Designing a minibinder against a Verrucomicrobiota histidine kinase

The target is a histidine kinase from Verrucomicrobiota, possibly a single domain of it, with this sequence: MKRPNTALIVDDEPHVRMYLKLILKQIGFKTFIEAKNGQEGVDFYKLRKPDLVLLDVNMPVKEGMEALEEIMQFDPTAVVVVTSSVASRQAVEQSVELGASYYIRKDTPKEEIAEQLDSLINDIWE

The starting minibinder has this sequence: GMSDKEEFERMLDENGGAREFLRELFAEQSPEDLEEIIEALERGDKYAILILAQMVQDEIRDYFLDGVFVEVILEIAREVLRELRQ

Predicted complex (target, then binder):
């Protein structure tokens, strides 16, 4: 079994994309695709079929959830981790219903995000 | 003695090249994205400040008043933006 290598990061804030990319590099990802909105995220997923998607649901929440739904309909095996800057039980529940693999708060300490993502990767790819 | 800004800059230089690390991160950004990061810091966007602080070592992060941290990071980001536009 091969390790994941390519990540798609969907977030409209460049400092967030920079931060998440740094974390993904730490755990072994080498190829990064960046999208600034949900439509780019869907388009890039269909074109590149990355190993992992980090998808912001705080971009107008409907756009983020619509992107999640479209990706999962296109590829039910997609591994999508939803990210959020605020806690929202409703957003977590909706993302799980639509097929998200995991949920991460973006204000979680960097090391903890790395551990959570590494654990998820081990569960899925080993 | 040393002002808070000077102390912060010294800690950046002493902690494994943190200044160079930040410069490299900013240099990977497009000029447009880096400009957006600068604008967020200039307006005091607390979330942007929090995210950038997470990239700096814990000792440096815990040391500061928000103003000094932001001032130094902005200087670094602006310098890189000028370099990218040449």
């Amino acid at each position: 079994m091969k390790r994941p290598n390519t990540a798609l990061i969907v977030d409209d804030e460049p400092h967030v994309r920079m931060y998440l990319k740094l974390i993904l590099k730490q755990i072994g990802f080498k190829t990064f695709i960046e999208a600034k909105n949900g439509q780019e995220g869907v388009d890039f997923y269909k074109l590149r079929k990355p190993d992992l998607v980090l998808l912001d649901v705080n971009m107008p929440v409907k756009e983020g959830m619509e992107a999640l739904e479209e990706i999962m309909q296109f590829d039910p095996t997609a591994v999508v981790v939803v990210t959020s800057s605020v806690a929202s039980r409703q957003a977590v529940e909706q993302s799980v219903e639509l097929g998200a693999s995991y949920y991460i708060r973006k204000d979680t300490p960097k090391e903890e995000i790395a551990e959570q993502l590494d654990s998820l990767i081990n569960d899925i790819w080993e | 003695g040393m002002s808070d800004k000077e102390e912060f800059e010294r800690m950046l230089d002493e902690n494994g090249g943190a200044r160079e690390f930040l410069r490299e991160l900013f240099a990977e950004q497009s000029p447009e994205d880096l400009e957006e990061i600068i604008e967020a810091l200039e307006r005091g966007d607390k979330y942007a400040i929090l995210i950038l602080a997470q990239m700096v070592q814990d000792e440096i992060r815990d040391y500061f008043l928000d103003g000094v941290f932001v001032e130094v990071i902005l200087e670094i980001a602006r310098e890189v933006l000028r370099e990218l536009r040449q």

All structures and changes in binding described here are computational predictions, unconfirmed by measurement.

Q: Ile51, in the binder's fourth helix, rests against the target's His15, Val16 and Tyr19. Is the Ile51Trp variant predicted to be a stronger binder than the starting design?

A: No, it is predicted to be much weaker. Tryptophan touches the same target residues and reaches Lys106 as well, but its double ring is probably too bulky to sit comfortably among them. The starting design stays.

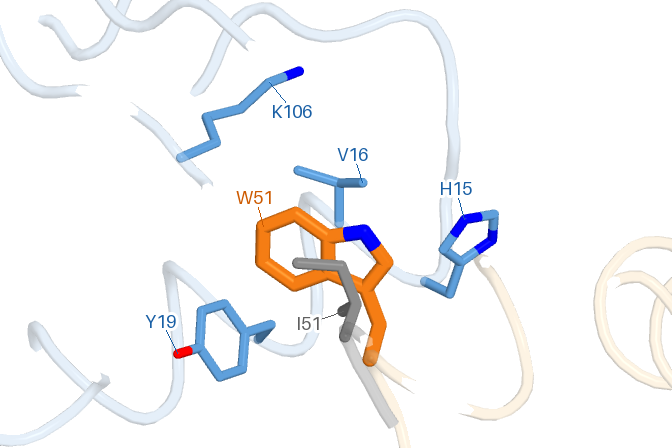
Ile51Trp, with the old side chain in gray, the new one in orange, and the target's His15, Val16, Tyr19 and Lys106 in blue. These views use one predicted model apiece and draw its polar contacts as dashes; the text follows the consensus of the predictions, so the two can differ.

Q: Met55, a turn along the same binder helix, lies against the target's Met18, Tyr19 and Leu22. Relative to the starting design, would Met55Tyr be expected to raise or lower binding?

A: Lower it, most likely. Tyrosine keeps the target's Tyr19 and Leu22 but loses Met18. The binder's Phe21 and Phe26 also lose contacts while its Leu25 and Gln54 gain some, suggesting that the rigid ring forces a less favorable arrangement.

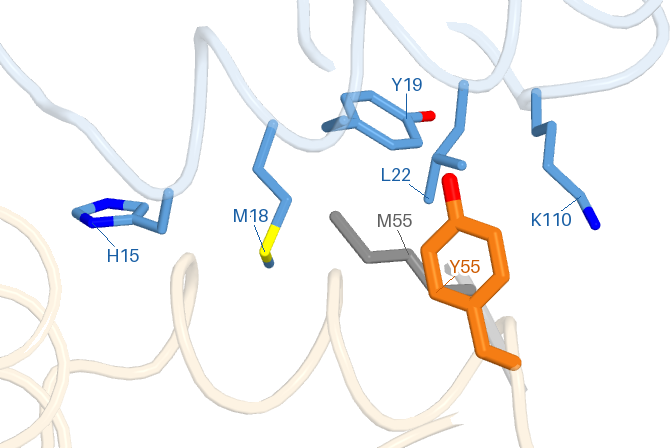
Met55Tyr beside the target's Met18, Tyr19, Leu22 and Lys110.

Q: Ile51His replaces the binder isoleucine that meets the target's His15, Val16 and Tyr19. Is it predicted to be affinity-enhancing, affinity-reducing or affinity-neutral?

A: Affinity-enhancing, by prediction, and this variant becomes the best design so far. Histidine stays against the target's Tyr19 and forms hydrogen bonds to its His15 and the backbone of its Lys106. The binder's Leu25 and Leu52 also reach target Met18, and its Tyr47 reaches target Asp107. A compact polar ring probably suits this site because it satisfies partners to which isoleucine cannot hydrogen-bond.

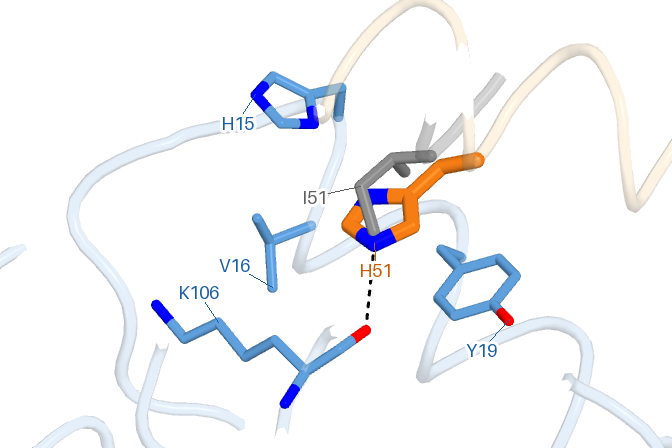
Ile51His among the target's His15, Val16, Tyr19 and Lys106.

Q: Gln29, in a binder loop, touches the target's Met18. Is Gln29Val expected to weaken or strengthen the association?

A: It is expected to weaken it. Valine still meets Met18, but the binder's Tyr47 loses the target's Asp107. The local contacts offer no clear explanation, though a branched side chain may suit this loop poorly.

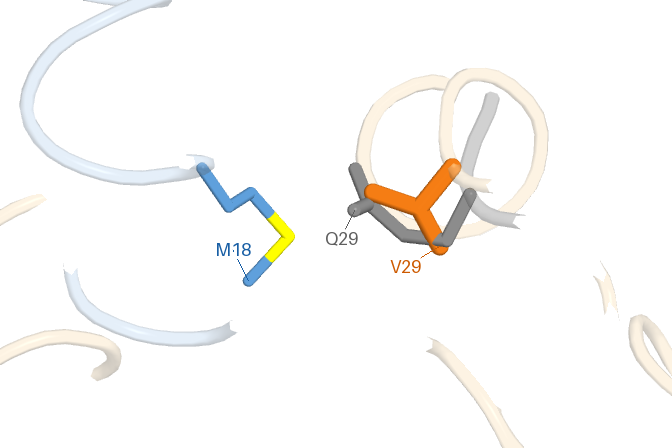
Gln29Val next to the target's Met18.

Q: The binder's Met55 contacts target Met18, Tyr19 and Leu22, whereas Leu74, in its sixth helix, has no lasting contact with the target. Is Met55Ala + Leu74Ile predicted to bind more strongly than the best design so far?

A: No, the prediction is about equivalent, and neither replacement is kept. Alanine only grazes the target's Tyr19, Leu22 and Lys110, Ile74 stays off the interface, and the binder's Gln54 loses a hydrogen bond to Tyr19. Methionine may matter less than its contacts suggest, although compensation by Leu74Ile cannot be excluded.

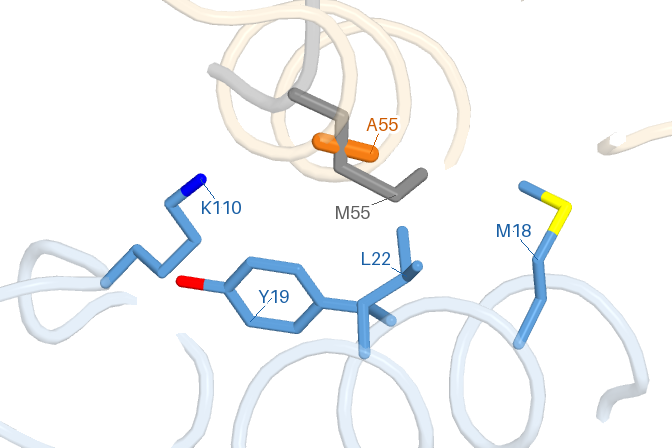
Met55Ala with the target's Met18, Tyr19, Leu22 and Lys110.

Q: Asp33, in the binder's third helix, touches the target's Pro14 and forms salt bridges with its Arg17 and Lys36, close to its similarly charged Glu34. Would Asp33Tyr be expected to raise or lower binding?

A: Lower it, most likely, and by a lot. The variant cannot be placed reliably on the target, so its contacts are unknown. Exchanging a small acid for a large neutral ring presumably removes an electrostatic anchor.

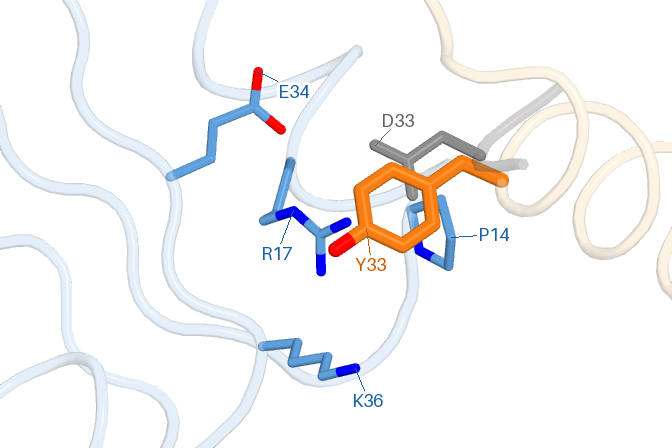
Asp33Tyr near the target's Pro14, Arg17, Glu34 and Lys36.

Q: Phe21, in the binder's second helix, just brushes the target's Leu22. Is the computed effect of Phe21His affinity-enhancing, affinity-reducing or affinity-neutral?

A: The computed effect is affinity-reducing. Histidine holds no consistent contact with the target, and the binder's Leu25 and Leu52 lose target Met18. Phenylalanine may support the surrounding hydrophobic packing in a way that a polar ring cannot.

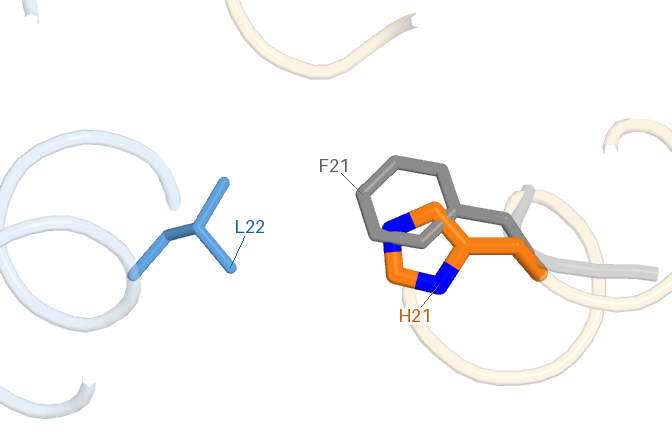
Phe21His beside the target's Leu22.

Q: The binder's Asp33 pairs with target Arg17 and Lys36, and Tyr47, in its fourth helix, lies against target Ser85 and Asp107. Does Asp33Glu + Tyr47Arg weaken or strengthen the modelled association?

A: It greatly weakens the modelled association. Glutamate keeps the salt bridge to Arg17 but loses the one to Lys36. Arginine gains a salt bridge to the target's Glu13 and a hydrogen bond to Ser85, yet sits near the target's positive Lys106. The binder's Ile37 and Leu52 also lose target Met18. Either replacement could be responsible, and the new polar bonds evidently do not compensate.

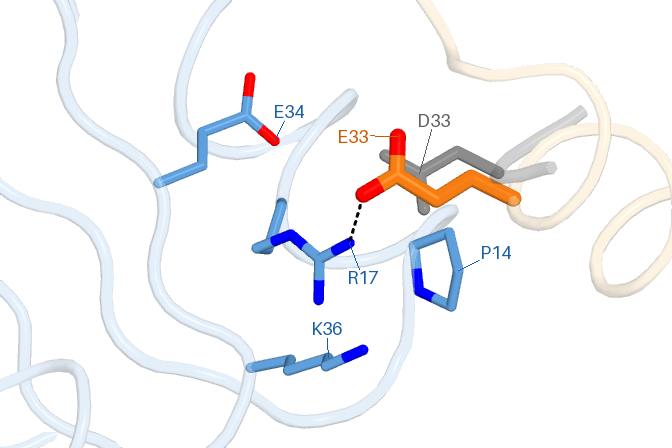
Asp33Glu with the target's Pro14, Arg17, Glu34 and Lys36.

Q: Asp33Trp puts the largest side chain where the binder meets target Pro14, Arg17 and Lys36. Is this variant predicted to be a stronger binder than the best design so far?

A: No, it is predicted to be far weaker. As with tyrosine, no dependable arrangement of the complex emerges. Tryptophan cannot form the salt bridges, and its bulk probably adds to the cost.

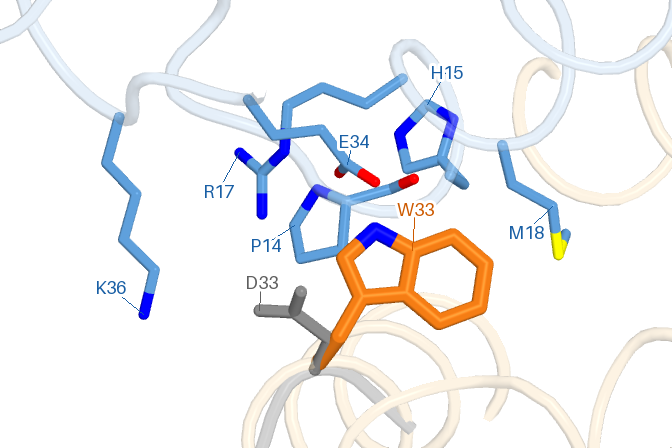
Asp33Trp, overlaid on the earlier design's pose, with the target's Pro14, His15, Arg17, Met18, Glu34 and Lys36.

Q: Glu59, in the binder's fifth helix, makes no persistent contact with the target. Would Glu59Ala be expected to raise or lower binding?

A: Lower it, most likely, and sharply. Alanine makes no persistent contact either, so the interface does not explain the result. An effect on the binder's own fold or charge balance is possible.

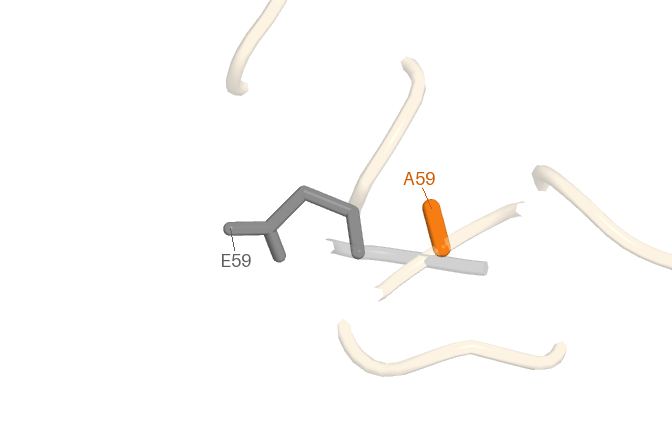
Glu59Ala, with no target residue close enough to be drawn.

Q: Phe21Arg places a charge where the binder lightly touches the target's Leu22. Is it predicted to enhance affinity, reduce it or be neutral?

A: It is predicted to reduce affinity. Arginine finds no stable partner on the target, and the binder's Leu52 again loses target Met18. Together with the histidine result, this suggests that position 21 prefers a hydrophobic side chain.

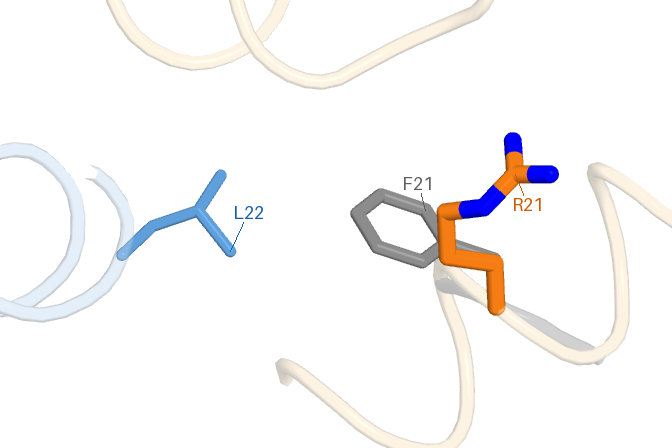
Phe21Arg next to the target's Leu22.

Q: The binder's His51 rests on target Tyr19 and hydrogen-bonds to target His15 and the Lys106 backbone. Is His51Phe expected to weaken or strengthen the association?

A: It is expected to weaken it. Phenylalanine touches the target's His15, Val16, Tyr19 and Lys106 but makes neither hydrogen bond. The contacts that binder Leu25, Tyr47 and Leu52 gained with histidine also disappear. Histidine's advantage therefore seems to lie in its ring nitrogens more than in its flat shape.

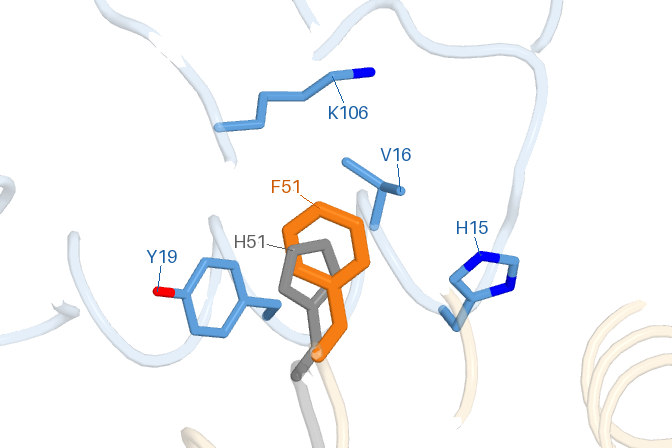
His51Phe among the target's His15, Val16, Tyr19 and Lys106.

Q: Ala40, in the binder's third helix, only just reaches the target's His15. Is Ala40Leu predicted to bind more strongly than the best design so far?

A: No, its predicted binding is much weaker. Leucine makes fuller contact with His15, but binder Leu52 loses target Met18 and binder Gln54 loses its hydrogen bond to target Tyr19. The larger side chain probably acts as a wedge, disturbing the fit elsewhere.

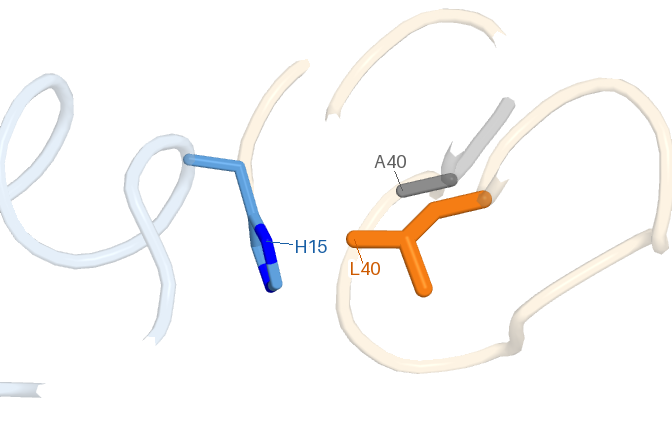
Ala40Leu beside the target's His15.

Q: Asp33Ser substitutes a small neutral residue for the binder acid that touches target Pro14 and pairs with target Arg17 and Lys36. Would it be expected to raise or lower binding?

A: Lower it, most likely. Serine remains against Pro14, but both salt bridges are gone. The penalty is milder than with the aromatic replacements, suggesting that losing the charge is costly in itself and that hydrophobic bulk makes matters worse.

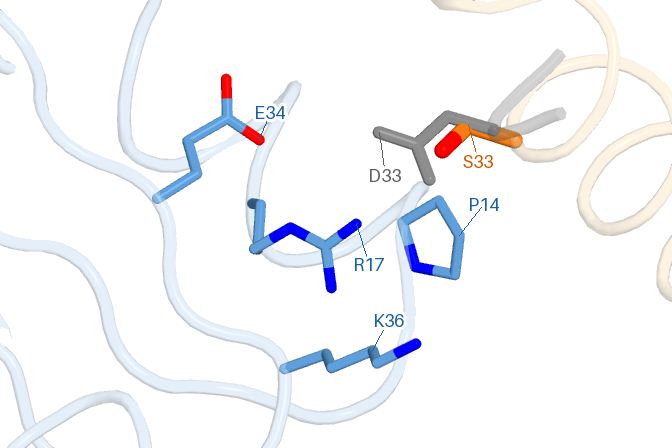
Asp33Ser near the target's Pro14, Arg17, Glu34 and Lys36.

Q: Asp33Leu offers the target's Arg17 and Lys36 a hydrocarbon shaped roughly like their aspartate partner. Is the prediction affinity-enhancing, affinity-reducing or affinity-neutral?

A: The prediction is strongly affinity-reducing. The binder's position on the target becomes uncertain, leaving no contacts to interpret. A similar shape is apparently no substitute for a negative charge beside these basic residues.

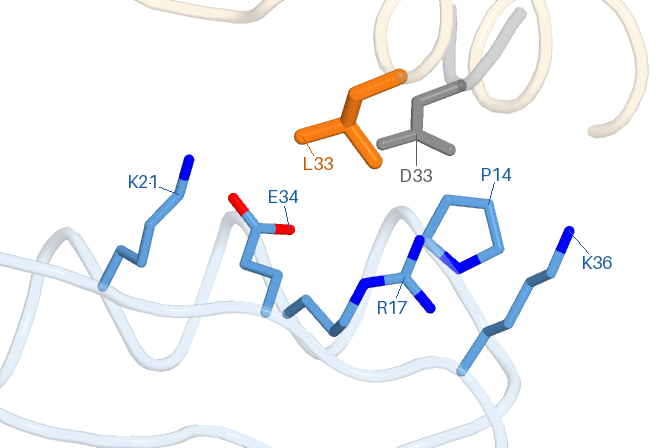
Asp33Leu with the target's Pro14, Arg17, Lys21, Glu34 and Lys36.

Q: Leu50, in the binder's fourth helix, makes glancing contact with the target's Asp107. Does Leu50Met weaken or strengthen the predicted association?

A: It does neither to any clear degree, and leucine stays. Methionine lies more fully against Asp107, but extra nonpolar contact with a charged residue probably offers little.

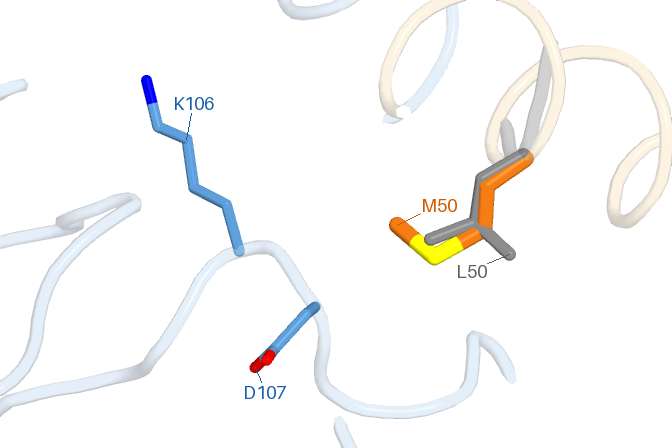
Leu50Met beside the target's Lys106 and Asp107.

Q: The binder's loop residue Gln29 and its fourth-helix residue Leu52 both touch the target's Met18. Is Gln29Phe + Leu52Val predicted to be a stronger binder than the best design so far?

A: No, it is predicted to be far weaker. Phenylalanine meets the target's Pro14 as well as Met18, while the shorter valine loses regular contact with the target. Crowding at the loop or a gap beside Met18 could be the cause, and this step cannot separate them.

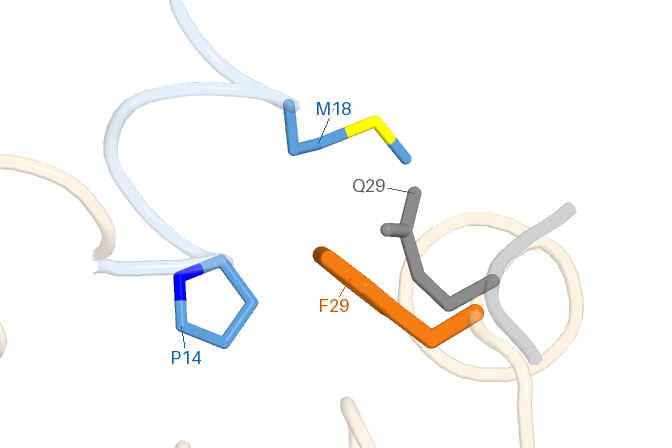
Gln29Phe with the target's Pro14 and Met18.

Q: Ala48, in the binder's fourth helix, sits against the target's His15. Would Ala48Arg be expected to raise or lower binding?

A: Lower it, most likely, and by a wide margin. No trustworthy placement of the binder results. There is probably too little room beside His15 for a long, charged side chain, even with the target's acidic Glu13 nearby.

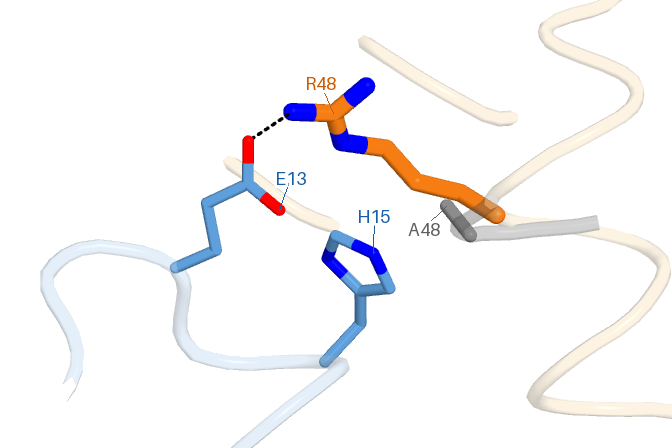
Ala48Arg near the target's Glu13 and His15.

Q: In the binder's fourth helix, Tyr47 contacts target Ser85 and Asp107, and Leu52 contacts target Met18. Is Tyr47Met + Leu52Ile predicted to be affinity-enhancing, affinity-reducing or affinity-neutral?

A: It is predicted to be affinity-enhancing, and both replacements are kept. Methionine gives up Ser85 and lies along the target's Lys106 and Asp107. Isoleucine only skims Met18, which the binder's Leu25 no longer touches. Flexible methionine may fit the target's loop better, or isoleucine may improve the binder's internal packing, but neither is tested alone, so the credit belongs to the pair.

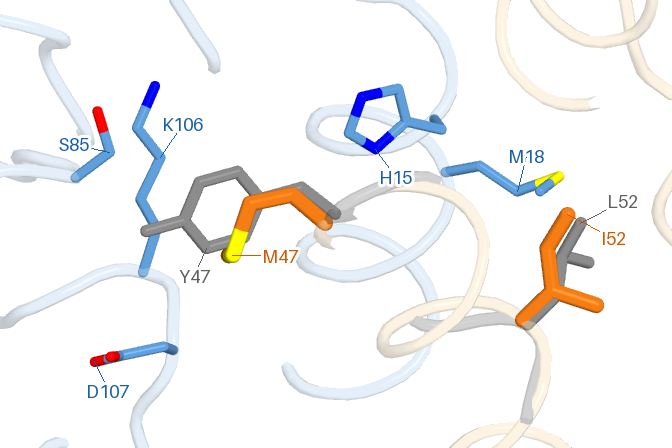
Tyr47Met + Leu52Ile with the target's His15, Met18, Ser85, Lys106 and Asp107.

The best design overall carries Tyr47Met + Ile51His + Leu52Ile and is predicted to bind far better than the starting design, with a confidently modelled interface. Its sequence is: GMSDKEEFERMLDENGGAREFLRELFAEQSPEDLEEIIEALERGDKMAILHIAQMVQDEIRDYFLDGVFVEVILEIAREVLRELRQ

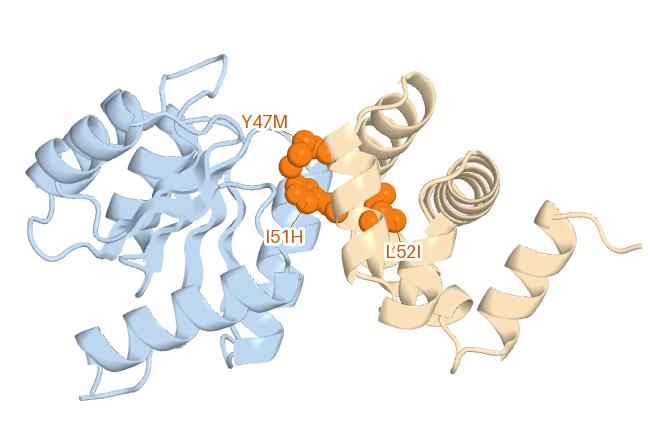
The whole final complex, with the target in pale blue, the binder in pale orange and the side chains that differ from the start as orange spheres.

The predictions favor a binder that covers the target's helical patch of Pro14, His15, Val16, Met18, Tyr19 and Leu22 with mostly nonpolar side chains and a few well-placed polar ones. The binder's Phe21, Phe26, Ile37, Ala48 and Met55 supply the nonpolar surface. At binder position 51, histidine, which hydrogen-bonds to target His15 and the Lys106 backbone, is favored over isoleucine, phenylalanine and tryptophan. At position 33 the preference is for aspartate, paired with target Arg17 and Lys36. The final model also has a salt bridge from binder Glu28 to target Lys25, and hydrogen bonds from binder Gln54 to target Tyr19 and the Lys110 backbone, though no step varies those two binder residues.

Elsewhere in the binder, the predictions favor Met47 together with Ile52, small alanines at 40 and 48 facing target His15, and keeping Gln29 and Glu59, for reasons the contacts leave unclear. They disfavor neutral residues at 33, especially hydrophobic ones, polar or charged residues at 21, and added bulk at 40, 48 or 55. Against this target, predicted binding appears to depend more on suitable size and matched polar partners than on simply touching more of the surface.